Researcher: How does an antibody hold a surface that sets valines, a methionine and aromatic rings beside acidic and basic side chains? The nonpolar parts call for close, water-excluding contact, while the charged parts need partners. The target is the sulfur reduction protein DsrE, possibly one domain of it.
Target sequence: MNAAPGADSGVAGTADDRPPQVVLIESQGWCAPVDAGLRRDAVAQARAGRAVLMYLIEDACVLARPGSDAALDELRQAGGRLLVDRFSLEQRGLAGIPLAPGARVADMDELAELVVRPDIQVVWH
Starting VH and VL sequences: VH: QVQLVQSGAEVKKPGASVKVSCKASGYTFTRRFFNWVRQAPGQGLEWIGWILANNGITKYNEKFKGRVTMTRDTSISTAYMELSRLRSDDTAVYYCATNNEESPSHFAYWGQGTLVTVSS VL: DIQMTQSPSSLSASVGDRVTITCKASQNIYKYLAWFQQKPGKAPKALIYSASTLQSGVPSRFSGSGSGTDFTLTISSLQPEDFATYYCQQSNLFSSTFGQGTKLEIK

Predicted structure:
Amino acid sequence: MNAAPGADSGVAGTADDRPPQVVLIESQGWCAPVDAGLRRDAVAQARAGRAVLMYLIEDACVLARPGSDAALDELRQAGGRLLVDRFSLEQRGLAGIPLAPGARVADMDELAELVVRPDIQVVWH
Amino acid sequence: QVQLVQSGAEVKKPGASVKVSCKASGYTFTRRFFNWVRQAPGQGLEWIGWILANNGITKYNEKFKGRVTMTRDTSISTAYMELSRLRSDDTAVYYCATNNEESPSHFAYWGQGTLVTVSS
Amino acid sequence: DIQMTQSPSSLSASVGDRVTITCKASQNIYKYLAWFQQKPGKAPKALIYSASTLQSGVPSRFSGSGSGTDFTLTISSLQPEDFATYYCQQSNLFSSTFGQGTKLEIK
């Protein structure tokens, strides 16, 4: 029985502790006008009540900086979660930068465990 | 016991395409990353990309983008890699590799390899 | 791209010897390093992942250590079946790079 009443809910700084229903992986930054489409889709799904997690990899990791993208701010306000890949930050000399409120650094093992789950809708852009 | 069995050797002319298959058994196919790696004669190992079996999402090494297509057929537990516009320096043994349960990014199990020879 | 440099390129050793092979990454790759063994005409065989975790079925004489940029594969007492080429590999979900290989030959 894994009813773990002692487990901390993690309420501080996290709006949504549900397992994600949708994981959206963004790999591109602001290089083109259409780059924001995936992020706007994430906001729409979070506003519709889905448990949304956005994972920033490669060049998109720059979007994890505070104030860097309005859609990601809206995502957090709608209860969505934002993760940024540690390895991508390291490759770009961005390890240890300040992050947007509610964002956290994650490792690729965490991403891998999410994308192999059959119960999660994965969109990789 | 996880096994990856690849299609047989192929001889191609420059400009042609090749499609290599990798059939998996002994493991839940839809929870796998299938990586493709090649090794030219006398050379080291070069990563080409991967496909995620459950949803078909792919990631390609930039060197091969535009020439490589990875697909899979879940009904027969088989992953495919197709390389187009072949050149003589594409001559290599092509391997598939898949992860273990403990580390999805690990190349835990390997197929036997498929020799692709590109010559006029 | 990340460069993986192995040392030495080749070495000779005797059955029973302790052997170390090193691998250096051009940037911090944390623990995301694996070791493989390859014999002529055969596919690579995984030995170690996450820098130090032994793959199931691999003999305990193999061990890995290191993190960040400097990594070591150790074979504590060479056996006849250990003469092969060894590769290190950095791998994450976005890219993978192999070292150039270390050929281990019988003395």
């Amino acid at each position: 029985m894994n009813a773990a009443p002692g487990a901390d809910s993690g309420v501080a700084g996290t709006a949504d502790d549900r397992p994600p229903q949708v994981v959206l992986i963004e790999s591109q930054g602001w290089c083109a006008p259409v780059d924001a489409g995936l992020r706007r889709d994430a906001v729409a799904q979070a506003r519709a009540g889905r448990a949304v997690l956005m994972y920033l990899i490669e060049d998109a990791c720059v979007l994890a900086r505070p104030g860097s993208d309005a859609a990601l701010d809206e995502l957090r306000q709608a209860g969505g979660r934002l993760l940024v890949d540690r390895f991508s930050l390291e490759q770009r000399g961005l390890a240890g930068i300040p992050l947007a409120p509610g964002a956290r650094v994650a490792d690729m093992d965490e991403l891998a465990e999410l994308v192999v789950r059959p119960d999660i809708q994965v969109v990789w852009h | 016991q996880v096994q990856l069995v690849q299609s047989g050797a192929e001889v191609k002319k420059p400009g042609a395409s090749v499609k290599v298959s990798c059939k998996a058994s002994g493991y839940t196919f839809t929870r796998r990353f299938f990586n493709w790696v090649r090794q030219a004669p006398g050379q080291g190992l070069e990563w080409i990309g991967w496909i995620l079996a459950n949803n078909g999402i792919t990631k390609y090494n930039e060197k091969f983008k535009g020439r490589v297509t990875m697909t899979r057929d879940t009904s027969i537990s088989t992953a495919y890699m197709e390389l187009s516009r072949l050149r003589s320096d594409d001559t290599a043994v092509y391997y598939c590799a898949t992860n273990n349960e403990e580390s999805p990014s690990h190349f835990a199990y390997w197929g036997q390899g498929t020799l692709v020879t590109v010559s006029s | 791209d990340i460069q993986m440099t192995q040392s030495p390129s080749s070495l000779s050793a005797s059955v029973g010897d302790r052997v170390t092979i090193t691998c250096k990454a051009s940037q911090n790759i944390y623990k995301y390093l694996a070791w493989f063994q390859q014999k002529p005409g055969k596919a690579p065989k995984a030995l170690i992942y996450s820098a130090s975790t032994l793959q199931s079925g691999v003999p305990s004489r193999f061990s890995g250590s290191g993190s960040g940029t400097d990594f070591t594969l150790t074979i504590s007492s060479l056996q006849p079946e250990d003469f092969a080429t060894y590769y290190c590999q950095q791998s994450n979900l976005f890219s993978s790079t192999f070292g150039q290989g270390t050929k281990l030959e019988i003395k």

Modeller: Residues are numbered sequentially along each chain shown. Everything here, structures and outcomes alike, is a computed prediction, not a laboratory measurement. In the starting model, VH Phe33 and Leu52 meet target Val115, and VH Ile57 meets target Val122 and Trp124. VH Lys59 forms a salt bridge with target Glu58. On the other chain, VL Ile2, Ile29 and Asn92 surround target Phe87, while VL Leu93 and Phe94 cover the area around target Met108 and Leu111.

Researcher: The first mutant combines VH R31H and I57H with VL F94W. How does it fare?

Modeller: It is predicted to be harmful, by a large margin, so the start remains the best design so far. In CDR-H2, His57 keeps target Trp124 but loses Val122, perhaps because histidine is more polar than isoleucine. In CDR-H1, His31 now meets target Pro118, which Arg31 does not. In CDR-L3, Trp94 keeps target Ile57, Asp85 and Leu111 but leaves Glu58. The three mutations come together, so none can be blamed alone.

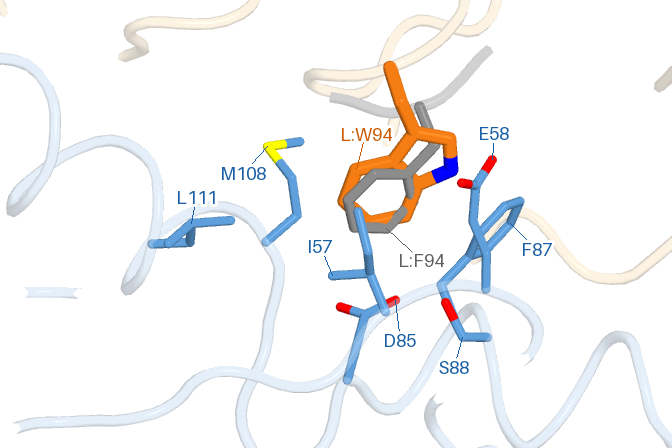
VL F94W near target Ile57, Asp85 and Leu111, with the old side chain gray, the new one orange and target residues blue. These views use one predicted model apiece and draw its polar contacts as dashes; only those that persist from model to model count as bonds in the text.

Researcher: What if VL position 94 gets smaller instead, with F94L alone?

Modeller: That brings a plain predicted gain, and F94L is carried forward. Phe94 spreads over target Ile57, Glu58, Asp85 and Leu111; Leu94 touches only Ile57 and Met108. A compact nonpolar side chain may simply suit this spot better than a large ring. Nearby, VL Tyr32 gains a hydrogen bond to target Asp107, and VH Pro104 reaches target Asp109.

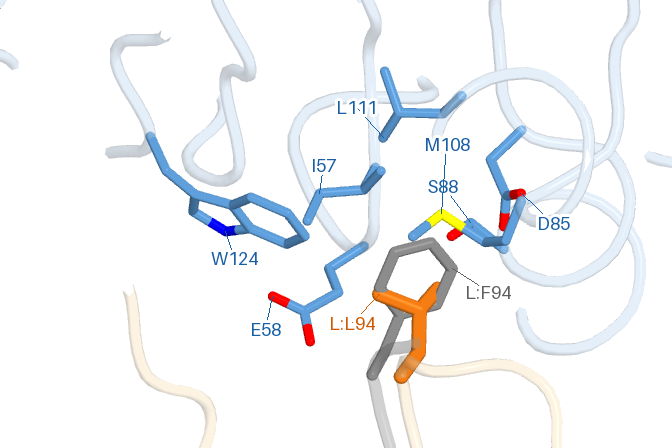
VL F94L beside target Ile57 and Met108.

Researcher: Next, VH I57Y joins VL I29D and N92Y. Does the added polarity pay?

Modeller: No, predicted binding is much reduced, and the best design so far stands. Before the change, VH Ile57 covers target Val122 and Trp124, VL Asn92 packs against target Phe87, and VL Ile29 just reaches that same ring. None of the three new side chains is placed reliably, so their contacts can't be read. A charged aspartate near Phe87 is one plausible problem, but the mutations aren't separated.

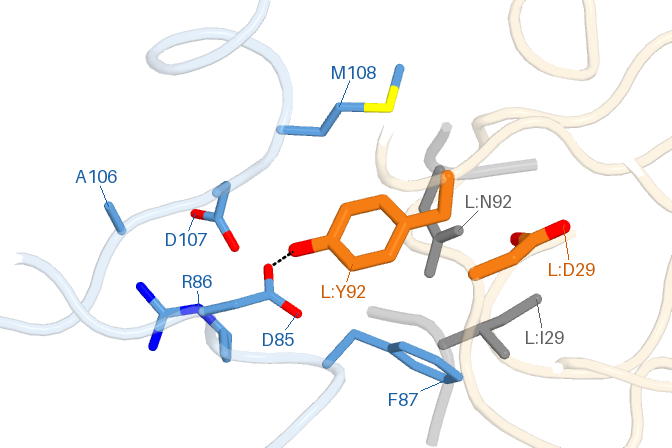
VL N92Y and I29D in the region of target Phe87 and Met108.

Researcher: Then take VH position 57 by itself: I57F, which stays nonpolar.

Modeller: This mutation is expected to hurt, plainly though not drastically, so Ile57 stays. Phe57 still packs against target Val122 and Trp124, just as isoleucine does. The contact list therefore doesn't explain the loss; the ring's greater bulk is only a possible cause.

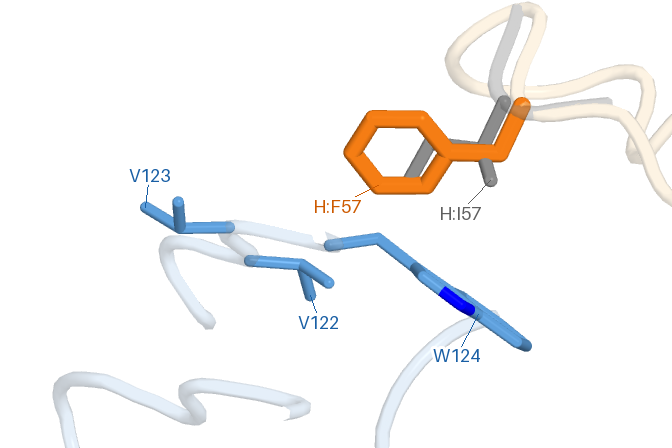
VH I57F against target Val122 and Trp124.

Researcher: And VL Y30L, in CDR-L1? It gives up a hydroxyl near an acid.

Modeller: Predicted binding is essentially unchanged, and the best design so far keeps Tyr30. Tyrosine packs on target Arg86 and Glu90 and hydrogen-bonds to Glu90. Leucine loses that bond but still packs on both, and adds target Phe87. Meanwhile VL Asn28 picks up a hydrogen bond to Glu90. The new nonpolar contact and Asn28's bond may together offset what the hydroxyl gave.

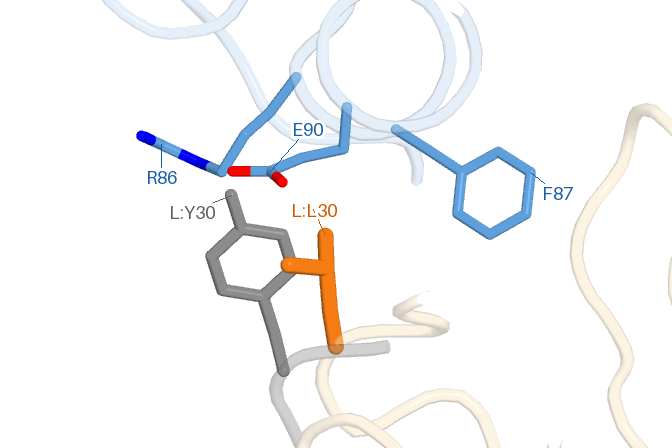
VL Y30L among target Arg86, Phe87 and Glu90.

Researcher: Three trims to the same loop follow: VL N28A, I29V and Y32F.

Modeller: Together they are predicted to be strongly harmful, and none is kept. Ala28 still packs on target Glu90, but Val29 loses the slight touch Ile29 has on Phe87. Phe32 has no hydroxyl, so the hydrogen bond to target Asp107 disappears, though the ring still packs there and reaches Asp109. Across the interface, VH Asn54 also loses its hydrogen bonds to the backbone of target Val115 and Val116. Those lost bonds may matter, but the mutant can't say which mutation is responsible.

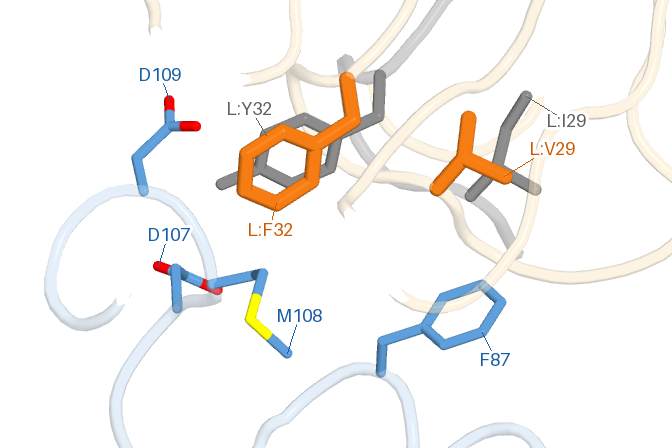
VL Y32F and I29V near target Phe87, Asp107 and Asp109.

Researcher: What about a charge in CDR-L3, with VL L93D alone?

Modeller: A large predicted loss, so Leu93 remains. Leucine packs on target Met108; aspartate leaves it and sits against Phe87 instead. A negative charge is a poor match for either nonpolar side chain, which is the likely reason.

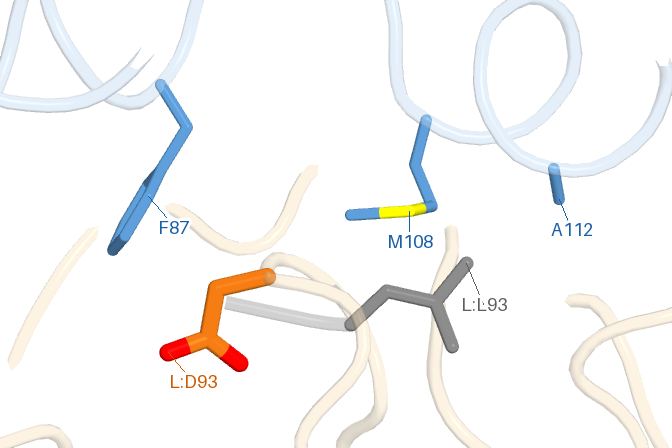
VL L93D by target Phe87 and Met108.

Researcher: The next mutant pairs VH L52I and N54I with VL Q27E.

Modeller: As a group they look harmless: no real change is predicted, and the best design so far is retained. Ile52 holds target Val115 as Leu52 does, and adds Val116. Ile54 can't make the hydrogen bonds that Asn54 makes to the backbone of Val115 and Val116, but it packs on Val116 and Pro118. VH Asn55 now bonds to the backbone of Val115, which may make up part of the difference. VL Glu27 only grazes target Gln91, where Gln27 packs.

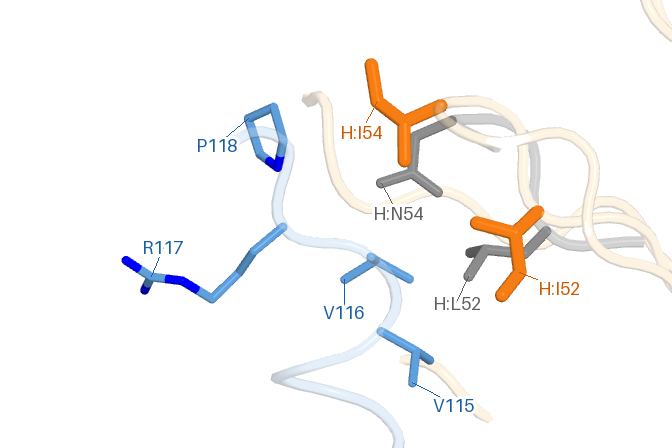
VH N54I and L52I over target Val115, Val116 and Pro118.

Researcher: Now bigger side chains: VH R31F and N55Q, with VL L93F.

Modeller: Predicted binding is reduced, a plain loss, and all three are dropped. Yet each gains contact: Phe31 packs on target Pro118, Gln55 on Val122, and Phe93 on Ala112 as well as Met108. Elsewhere, VL Tyr30 no longer packs on Glu90, and VL Leu94 trades Met108 for Glu58. The contacts don't settle which mutation costs most.

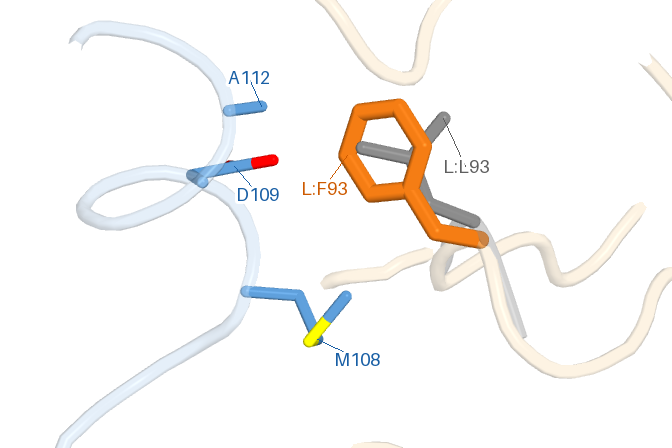
VL L93F beside target Met108 and Ala112.

Researcher: VH L52M comes with VL I29P and Y30N. Is leucine at VH 52 replaceable by a longer chain?

Modeller: This mutant can't answer that cleanly; it is predicted to be far worse, and the best design so far stays put. Met52 only brushes target Val115 and Val116, whereas Leu52 packs on Val115. Pro29 touches Phe87 as lightly as Ile29 does. Asn30 keeps the hydrogen bond to target Glu90 but no longer packs on Arg86, perhaps because it is smaller than tyrosine.

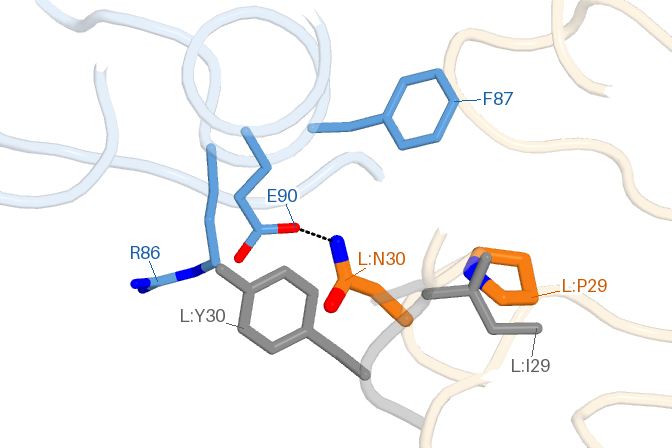
VL Y30N and I29P near target Arg86, Phe87 and Glu90.

Researcher: And VH L52E on its own?

Modeller: Strongly harmful, according to the prediction, so Leu52 is kept. The glutamate isn't placed with confidence, so only the old contact, leucine on target Val115, can be described. Putting a negative charge where a nonpolar side chain meets valine is the likely fault.

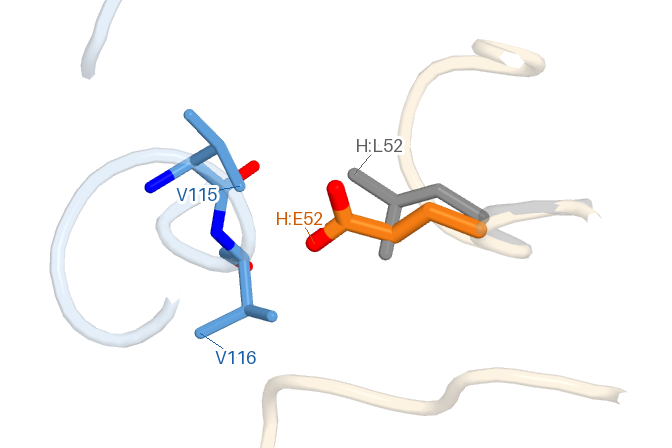
VH L52E laid onto the earlier design's pose, near target Val115 and Val116.

Researcher: VL N92M would make the neighbor of Phe87 nonpolar. Does it help?

Modeller: It is expected to hurt, with a plain loss, and Asn92 stays. Met92 still packs on target Phe87, but the whole predicted pose shifts. VH Asn54 loses both of its hydrogen bonds to the target's backbone, at Val115 and Val116, which may account for some of the loss.

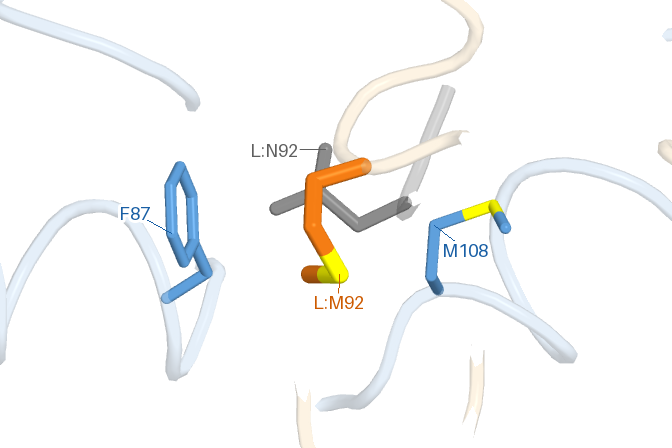
VL N92M at target Phe87 and Met108.

Researcher: Try VH L52V with VL Q90D and L93F.

Modeller: Overall, a harmless combination: the prediction barely moves, and nothing is carried forward. Val52 packs on target Val116 rather than Val115. Asp90 only skims Phe87, where Gln90 packs, while Phe93 covers Met108, Leu111 and Ala112. The added nonpolar contact may balance the weaker one, though the mutant doesn't prove it.

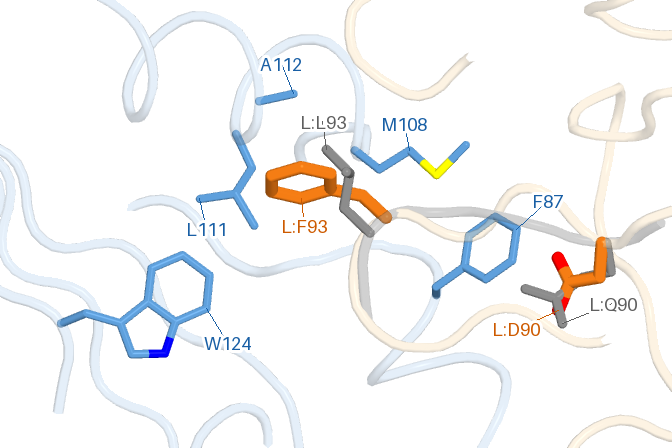
VL L93F and Q90D around target Phe87, Met108, Leu111 and Ala112.

Researcher: Here VL Y30L returns, now with VH R32S and P104L.

Modeller: The trio is predicted to be helpful, a plain gain, and becomes the best design so far. Position 32 has no steady target contact before or after. In CDR-H3, Pro104 packs on target Asp109 and Ala112; Leu104 keeps Ala112 and adds Glu113 and Val116. Leu30 again packs on Arg86, Phe87 and Glu90, and VH Arg31 gains a salt bridge with Glu113. Y30L alone is predicted to change little, so the gain may come from the VH mutations or from the combination.

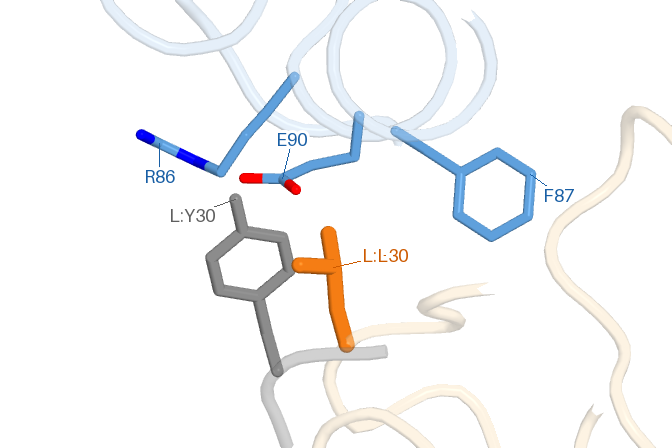
VL Y30L with target Arg86, Phe87 and Glu90.

Researcher: So which design finishes on top?

Modeller: This latest mutant does, with a large predicted gain over the start. It carries VH R32S and P104L and VL Y30L and F94L.
Final VH and VL sequences: VH: QVQLVQSGAEVKKPGASVKVSCKASGYTFTRSFFNWVRQAPGQGLEWIGWILANNGITKYNEKFKGRVTMTRDTSISTAYMELSRLRSDDTAVYYCATNNEESLSHFAYWGQGTLVTVSS VL: DIQMTQSPSSLSASVGDRVTITCKASQNILKYLAWFQQKPGKAPKALIYSASTLQSGVPSRFSGSGSGTDFTLTISSLQPEDFATYYCQQSNLLSSTFGQGTKLEIK

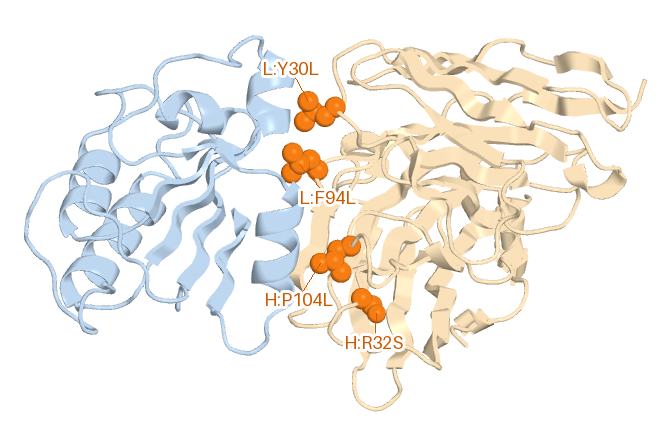
The whole final complex, with target pale blue, binder pale orange and the side chains that differ from the start as orange spheres.

Researcher: What does this target want from a binder?

Modeller: On VH, the predictions favor isoleucine at 57 against target Val122 and Trp124; phenylalanine alone is worse, and histidine and tyrosine appear only in losing groups. Position 52 wants a nonpolar side chain facing Val115 and Val116. Isoleucine and valine pass in neutral groups, methionine sits in a losing one, and glutamate is the one to avoid. Leucine at 104 looks promising beside Ala112 and Val116, though its effect isn't isolated. Arg31 and Lys59 suit the acids Glu113 and Glu58, but neither pairing is tested alone. Asn54 offers backbone hydrogen bonds, yet isoleucine is tolerated there within a group.

On VL, leucine is favored at 94, near target Ile57 and Met108. Position 93 should stay nonpolar: aspartate is strongly disfavored, while phenylalanine gives mixed results in groups. Position 30 accepts tyrosine or leucine beside Arg86, Phe87 and Glu90. Asparagine at 92 is preferred to methionine near Phe87. Changes at 28, 29 and 32 occur only in losing groups, so keeping Asn28, Ile29 and Tyr32 is the cautious choice. Above all, the predictions favor keeping negative charge away from the valines and Met108.